Substitutions in a minibinder against a GrpB family protein

The binder covers a helical surface of its target, a GrpB family protein, where nonpolar side chains lie among acidic and basic ones. The 69-residue minibinder meets this surface with its second and third helices. All structures and binding effects here come from computational prediction, not laboratory testing.

Target sequence: MTREVRVVPYDNNWPNLFQQEVTRISNVLWREIVSVHHIGSTSIPGMSAKPIIDILLEVKDISEIDNYNNEMIALGYEPRGELGIPGRRYFSREELKDVRTHHVHTYQTDNIELERHLAFRDYMITHPDDVQVYSELKMVLARRFQWYIDGYISGKHLYMERMEKVAIEWYRSRDSYVNS

Starting binder sequence: ESPYEFLEKNKDEFKKDPELNRVYEALKEVLEEAKKKAKKSGKSGKKSKSLKRFEAAILRGLRNALIYN

Backbone model:
Amino acid sequence: MTREVRVVPYDNNWPNLFQQEVTRISNVLWREIVSVHHIGSTSIPGMSAKPIIDILLEVKDISEIDNYNNEMIALGYEPRGELGIPGRRYFSREELKDVRTHHVHTYQTDNIELERHLAFRDYMITHPDDVQVYSELKMVLARRFQWYIDGYISGKHLYMERMEKVAIEWYRSRDSYVNS
Amino acid sequence: ESPYEFLEKNKDEFKKDPELNRVYEALKEVLEEAKKKAKKSGKSGKKSKSLKRFEAAILRGLRNALIYN
């Protein structure tokens, strides 16, 4: 099945959609949750993106999350396990077939992946010129690969990975000053 | 160094890898469209402060793409 790649301008309603879904998830996982964060492109003002709400869950014990799979299914999520990242529990939700709306990334406290997600978000929020470049890049890739989602993903992912490394270095230097 | 100079100097490096080449081609198009928009809205040959910042950000993205390949 070929999916059209759709990149849309930042939508000021995305933070509200995040909050609504956090309420639903928290009603299920409250015993386990340490913190919840809006992450990914929809958490960054001015960022053009596929309209998918990425949610980061920090939890006490990642092994306990598997016990909640039936409750997450009842909320409309598909549990995807680690899906290539050891120590992650990943859930995806679609409103209609092939219309992905939410991703949930769940990690235990102190998992390095928490930093990667937060550093990228916080870096981009404070660097609007980089947001503009990444947004324009995504729009060009979406046009070039409108019916070839793997081409879009691979181009976007490479750029994002490089920026994540920049963001992590930036985040660690700021975080050390803030904590002192 | 301008992003145009960087693209030309390093085009063979970007072309060695299909994923890296996709970033190269896409950012080149981003840069060309930005230049076109600036030319339409202002006098030829004069760059606004916002365009200069945007070009600097593109150059950073291009450099970062090559550092880890």
């Amino acid at each position: 099945m070929t999916r059209e790649v759709r990149v849309v301008p930042y939508d000021n309603n995305w933070p509200n959609l995040f909050q609504q879904e956090v309420t639903r998830i928290s009603n299920v996982l409250w015993r386990e949750i340490v913190s919840v964060h809006h992450i990914g492109s929809t958490s960054i003002p001015g960022m053009s993106a596929k309209p998918i709400i990425d949610i980061l869950l920090e939890v006490k014990d990642i092994s306990e999350i598997d016990n909640y799979n039936n409750e997450m299914i009842a909320l409309g999520y598909e549990p995807r396990g680690e899906l290539g990242i050891p120590g992650r529990r990943y859930f995806s939700r679609e409103e209609l077939k092939d219309v992905r709306t939410h991703h949930v990334h769940t990690y235990q406290t102190d998992n390095i992946e928490l930093e990667r997600h937060l550093a990228f978000r916080d870096y981009m929020i404070t660097h609007p010129d980089d947001v503009q470049v990444y947004s324009e890049l995504k729009m060009v890739l979406a046009r070039r690969f409108q019916w070839y989602i793997d081409g879009y993903i691979s181009g976007k992912h490479l750029y994002m990975e490089r920026m994540e490394k920049v963001a992590i270095e930036w985040y660690r230097s700021r975080d050390s000053y803030v904590n002192s | 160094e301008s992003p145009y100079e960087f693209l030309e100097k390093n085009k063979d490096e970007f072309k060695k890898d299909p994923e890296l080449n996709r970033v190269y081609e896409a950012l080149k198009e981003v840069l060309e469209e930005a230049k076109k928009k600036a030319k339409k809205s202002g006098k030829s040959g004069k760059k606004s402060k916002s365009l200069k910042r945007f070009e600097a950000a593109i150059l950073r993205g291009l450099r970062n793409a090559l550092i880890y390949n």

Each round makes substitutions in the binder and compares the result with the reference, the best design so far.

1. Q: Which direction does predicted affinity for the target move with R22I+F54Y? A: Upward. In helix 2, R22 packs on target F145 and G151 and hydrogen-bonds to S154. I22 keeps only F145, a plausible partner for a nonpolar side chain, while binder V23 gains target G155. In helix 3, Y54 meets target Q132 and V133 just as F54 does. Neither substitution can be credited alone, and both enter the reference.

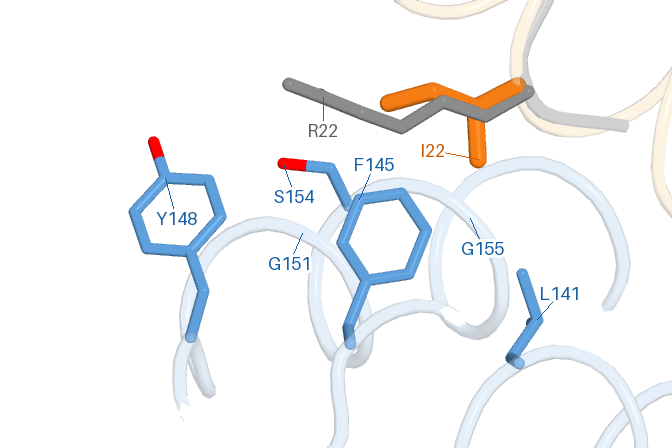
R22I near target F145, G151 and S154, with the old side chain gray, the new one orange and target residues blue. In every panel, a dashed line is a polar contact in that particular model; some don't hold up in repeat predictions, and the text doesn't count them.

2. Q: Say what E19T does to the modelled interaction with the target. A: It tightens the interaction. In the reference, E19 of helix 2 only grazes target S154 and L158, whereas T19 packs against both. Binder L27 also picks up target Y159. A short, uncharged side chain probably suits this partly nonpolar spot better than a carboxylate. E19T is carried forward.

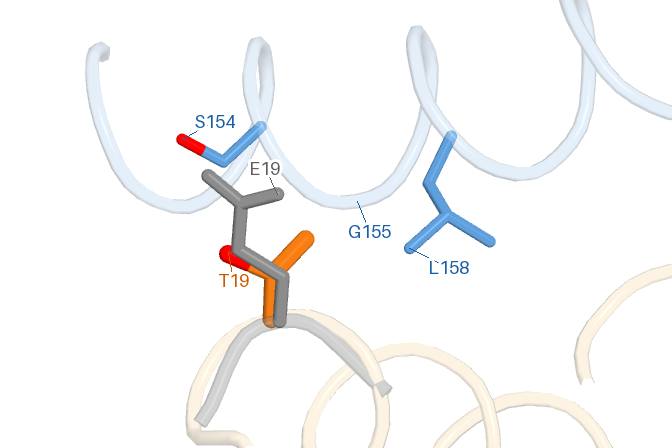
E19T beside target S154, G155 and L158.

3. Q: How would L27D+R53Y change the interaction with the target? A: It would weaken it greatly, according to the prediction, which finds no reliable binding arrangement. L27 in helix 2 rests on target L137 and Y159, and R53 in helix 3 forms a salt bridge with target D129. The pair puts a charge in a hydrophobic patch and removes that bridge; either could be responsible. The reference stands.

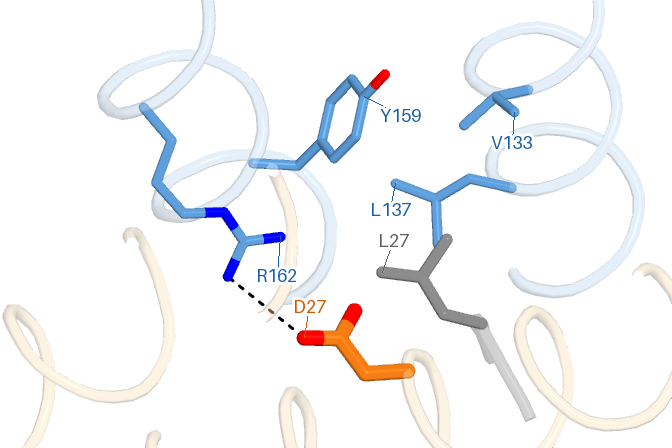
L27D near target V133, L137 and Y159.

4. Q: Which direction does computed affinity move with L27M+E29Y? A: Downward. M27 keeps target L137 but exchanges Y159 for V133. Y29, also in helix 2, keeps target V140 but forfeits the salt bridges of E29 to R143 and R144. Lost charge pairing is a plausible cause, though the shifted packing may contribute. Neither is kept.

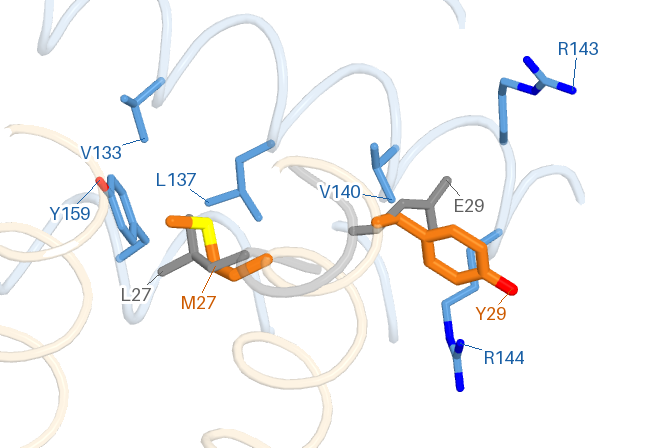
L27M+E29Y with target L137, V140, R143, R144 and Y159.

5. Q: Say what A57L+R60N does to the predicted interaction. A: It loosens it sharply, and the binder's placement becomes uncertain. In helix 3, A57 lies against target D129 and D130, and R60 forms a salt bridge with D130. Leucine may crowd the acidic pair, and asparagine cannot replace the positive charge. Both are dropped, their separate effects unknown.

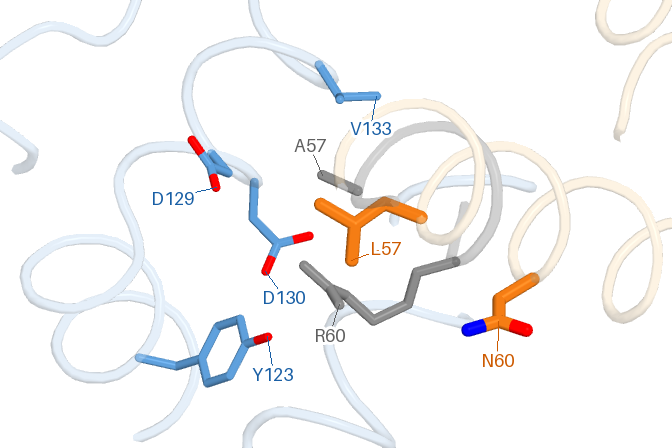
A57L+R60N near target Y123, D129 and D130.

6. Q: How would I22D+G61L change the interaction? A: It is predicted to weaken it greatly. D22 still touches target F145, but sets a carboxylate against the aromatic ring. In helix 3, G61 hardly reaches target Y159, while L61 packs on Y159 and M163. Binder V23 loses target G155, and L27 loses Y159. The charge or the added bulk could be at fault, and the pair is discarded.

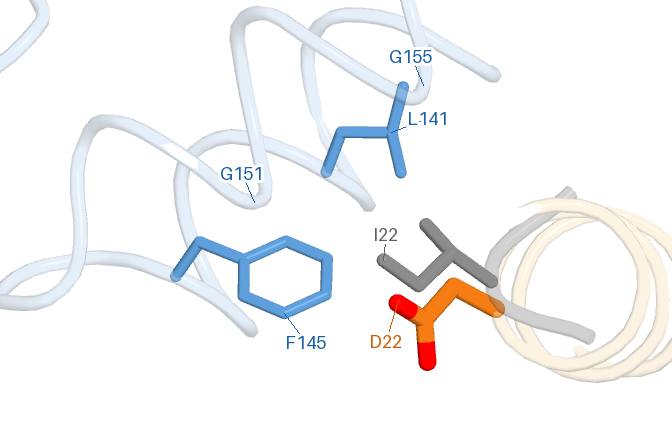
I22D near target L141 and F145.

7. Q: Which direction does predicted affinity move with G61F? A: Nowhere; it stays about level. Unlike glycine, F61 packs on target Y159, R162 and M163, and binder V30 gains target V140. However, L27 loses target Y159 and A57 loses D130, so gains may offset losses. Tolerance of a large ring here points toward D22 as the problem in round 6, without proving it. G61 stays.

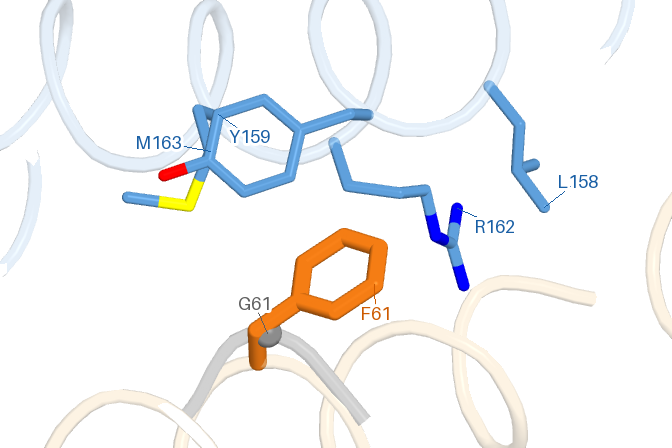
G61F beside target Y159, R162 and M163.

8. Q: Say what K37Y+Y54D does to the computed interaction. A: It loosens it severely, leaving no dependable model of the complex. K37 in helix 2 only brushes target E136, whereas Y54 packs on Q132 and V133. Replacing that ring with a short acid near an already acidic surface seems the likelier cause, though K37Y is not tested alone. Neither is retained.

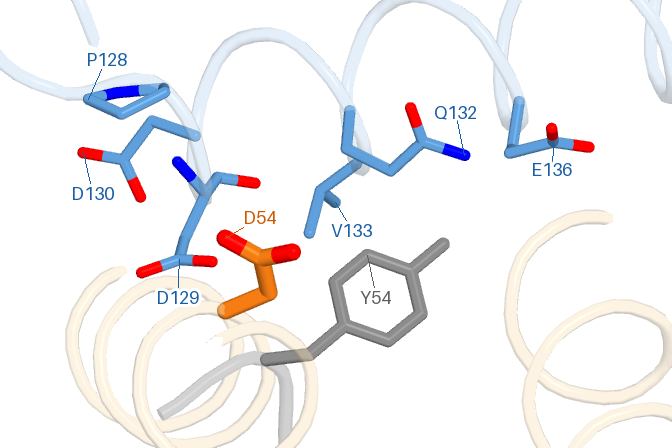
Y54D near target Q132, V133 and E136, with the variant laid onto the earlier design's pose.

9. Q: How would L27K change the interaction? A: It would be expected to weaken it greatly. The model no longer places the binder with confidence. Leucine's packing on target L137 and Y159 apparently cannot be supplied by a side chain whose charged tip needs water. This agrees with round 3, where the opposite charge accompanies a similar loss. L27 stays.

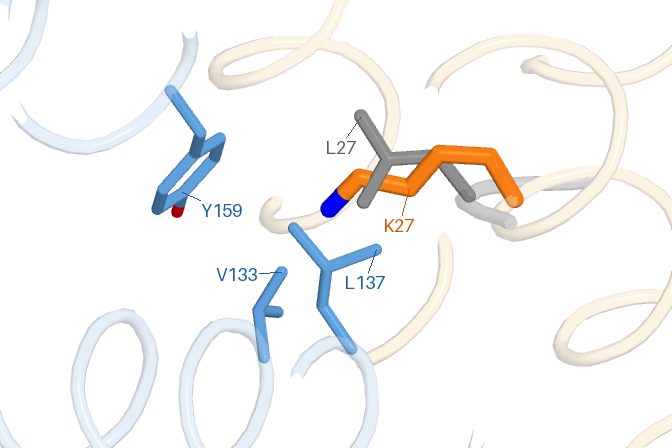
L27K near target V133, L137 and Y159.

10. Q: Which direction does modelled affinity move with I22V+I58W? A: Far downward, with no trustworthy docking. I22 contacts target F145, and I58 in helix 3 contacts target V133. Valine trims away just one carbon, while tryptophan adds a bulky double ring. Crowding at 58 is therefore the more natural suspect, but the effects are not separated. The reference is unchanged.

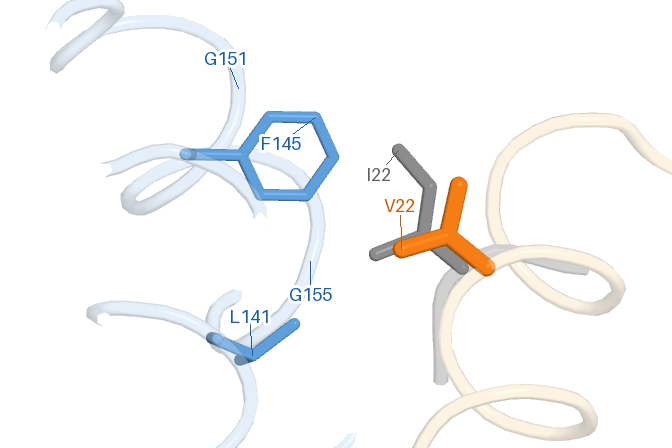
I22V near target L141 and F145.

11. Q: Say what N64A does to the predicted interaction. A: It tightens the interaction. N64 in helix 3 makes a backbone hydrogen bond with target R162; A64 packs on R162 instead. Hydrogen bonds also appear from binder R60 to target Y123 and from binder Y68 to target E169. Alanine favors helices and may let this segment settle more closely. N64A joins the reference.

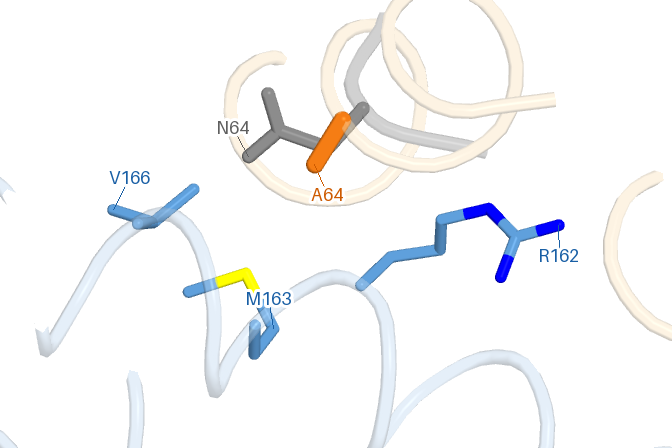
N64A beside target R162, M163 and V166.

12. Q: How would A65L change the interaction? A: By prediction, it likely wouldn't change it. The backbone hydrogen bond between A65 in helix 3 and target R162 gives way to leucine packing on L158 and R162. Binder V23 also gains target L137 and Y159. The added packing may merely compensate for the lost bond, and A65 remains.

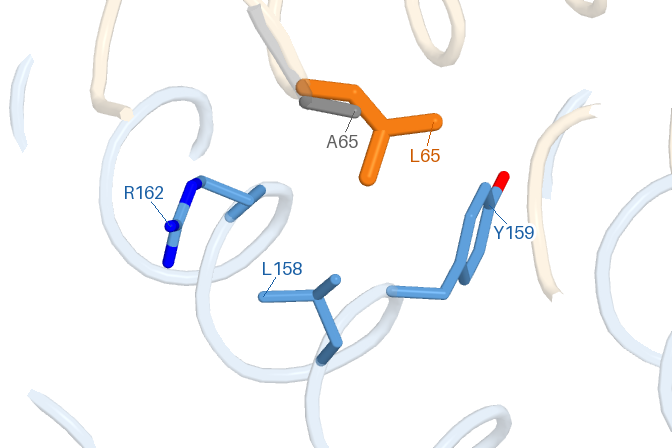
A65L near target L158, Y159 and R162.

13. Q: Which direction does computed affinity move with V30E? A: Steeply downward, and the bound position becomes doubtful. V30 in helix 2 packs against target E136. A glutamate there would bring two negative charges together, so repulsion and lost nonpolar packing are reasonable explanations. V30 is kept.

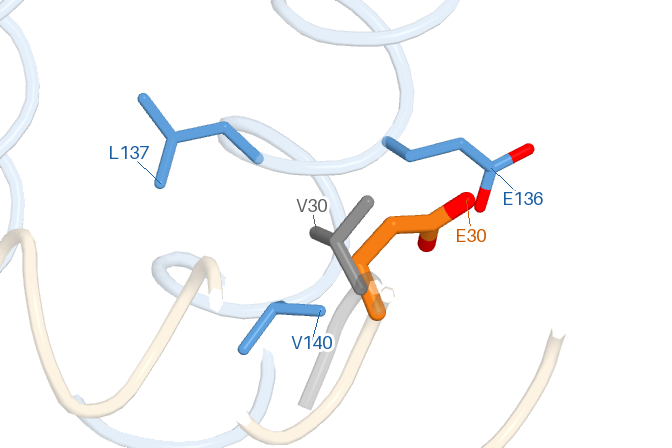
V30E near target E136, L137 and V140, with the variant laid onto the earlier design's pose.

14. Q: Say what T19V does to the modelled interaction. A: Nothing notable; the interaction holds. Valine has nearly the shape of threonine and packs on the same target residues, S154 and L158. The threonine hydroxyl thus appears dispensable, though removing it brings no advantage. T19 stays.

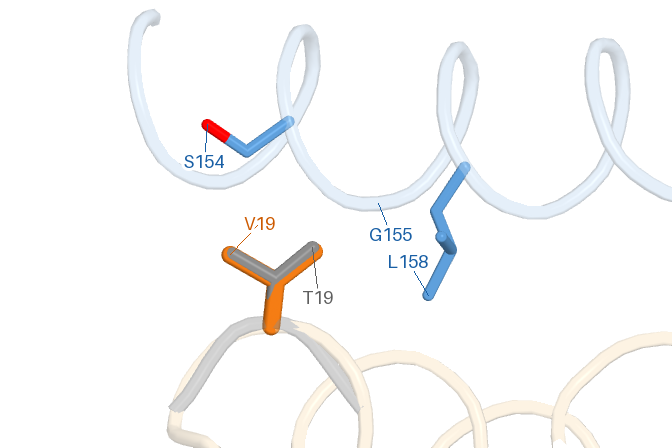
T19V beside target S154 and L158.

15. Q: How would T19I change the interaction? A: It is expected to leave it much the same. I19 preserves the contacts with target S154 and L158, and its extra length finds no new partner. Threonine, valine and isoleucine are all uncharged and branch next to the backbone, which may explain their similar showing. The reference keeps T19.

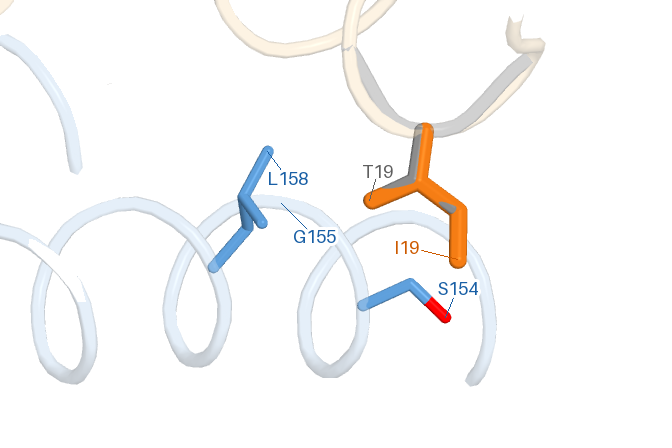
T19I beside target S154 and L158.

16. Q: Which direction does predicted affinity move with Y68W? A: Neither way to any real extent. Near the end of helix 3, Y68 packs on target K165 and E169, hydrogen-bonds to E169 and makes a backbone hydrogen bond with R162. W68 loses these bonds but packs on all three residues, so its broader ring may make up the difference. Y68 is retained.

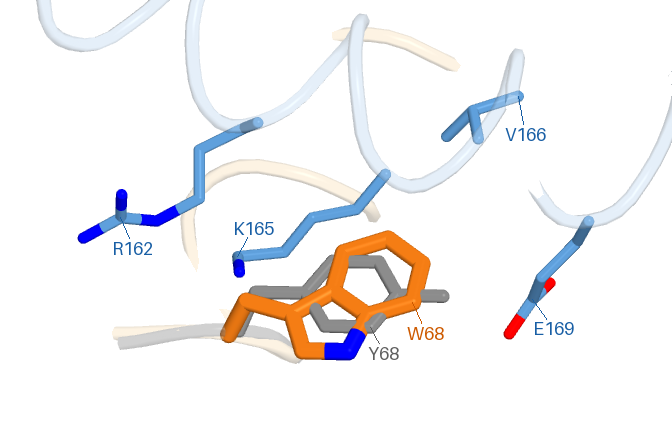
Y68W with target R162, K165 and E169.

17. Q: Say what Y54F+I58A does to the computed interaction. A: Nothing notable; it holds. F54 keeps the contacts of Y54 with target Q132 and V133 and adds E136, while A58 still reaches V133 as I58 does. Binder V30 gains target V140, and R53 packs on D129. Neither the hydroxyl at 54 nor the bulk at 58 seems essential, although opposing effects could cancel. The pair is not adopted.

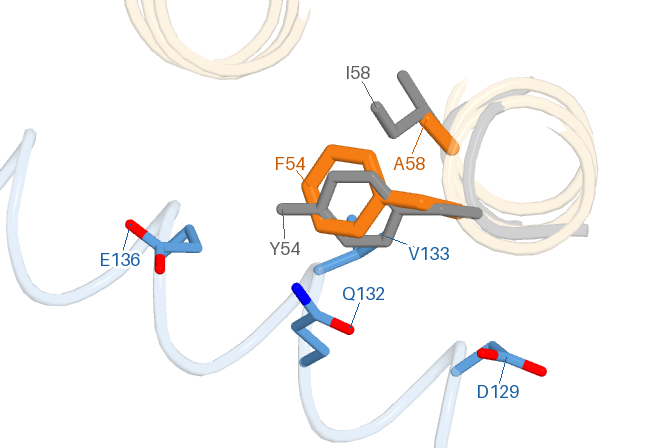
Y54F+I58A near target Q132, V133 and E136.

The best design overall comes from round 11 and carries E19T+R22I+F54Y+N64A. It is predicted to bind far better than the start, with a confidently modelled interface.

Final binder sequence: ESPYEFLEKNKDEFKKDPTLNIVYEALKEVLEEAKKKAKKSGKSGKKSKSLKRYEAAILRGLRAALIYN

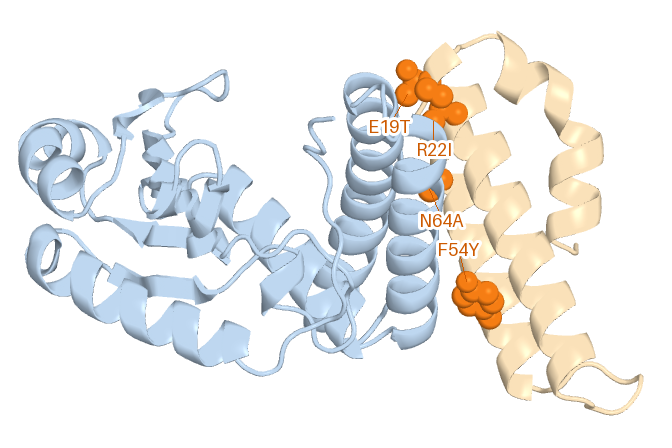
The whole final complex, with the target pale blue, the binder pale orange and side chains that differ from the start as orange spheres.

For this target, the predictions favor a largely nonpolar face on binder helix 2: leucine at 27 against target L137 and Y159, valine at 30 against E136, and an uncharged, branched residue at 19 against S154 and L158. Binder I22 covers target F145, while L20, V23 and A26, never varied, complete the face. On helix 3, they favor alanine at 64 beside target R162 and accept either tested aromatic at 54 and at 68. Extra bulk at 61 or 65 is tolerated without benefit.

Charges appear to belong where the target offers their opposites: binder E29 with target R143 and R144, R53 with D129, and R60 with D130. That evidence comes only from paired substitutions. The clearest things to avoid are lysine at 27 and glutamate at 30. Paired rounds also counsel against aspartate at 22, 27 or 54 and larger side chains at 57 or 58.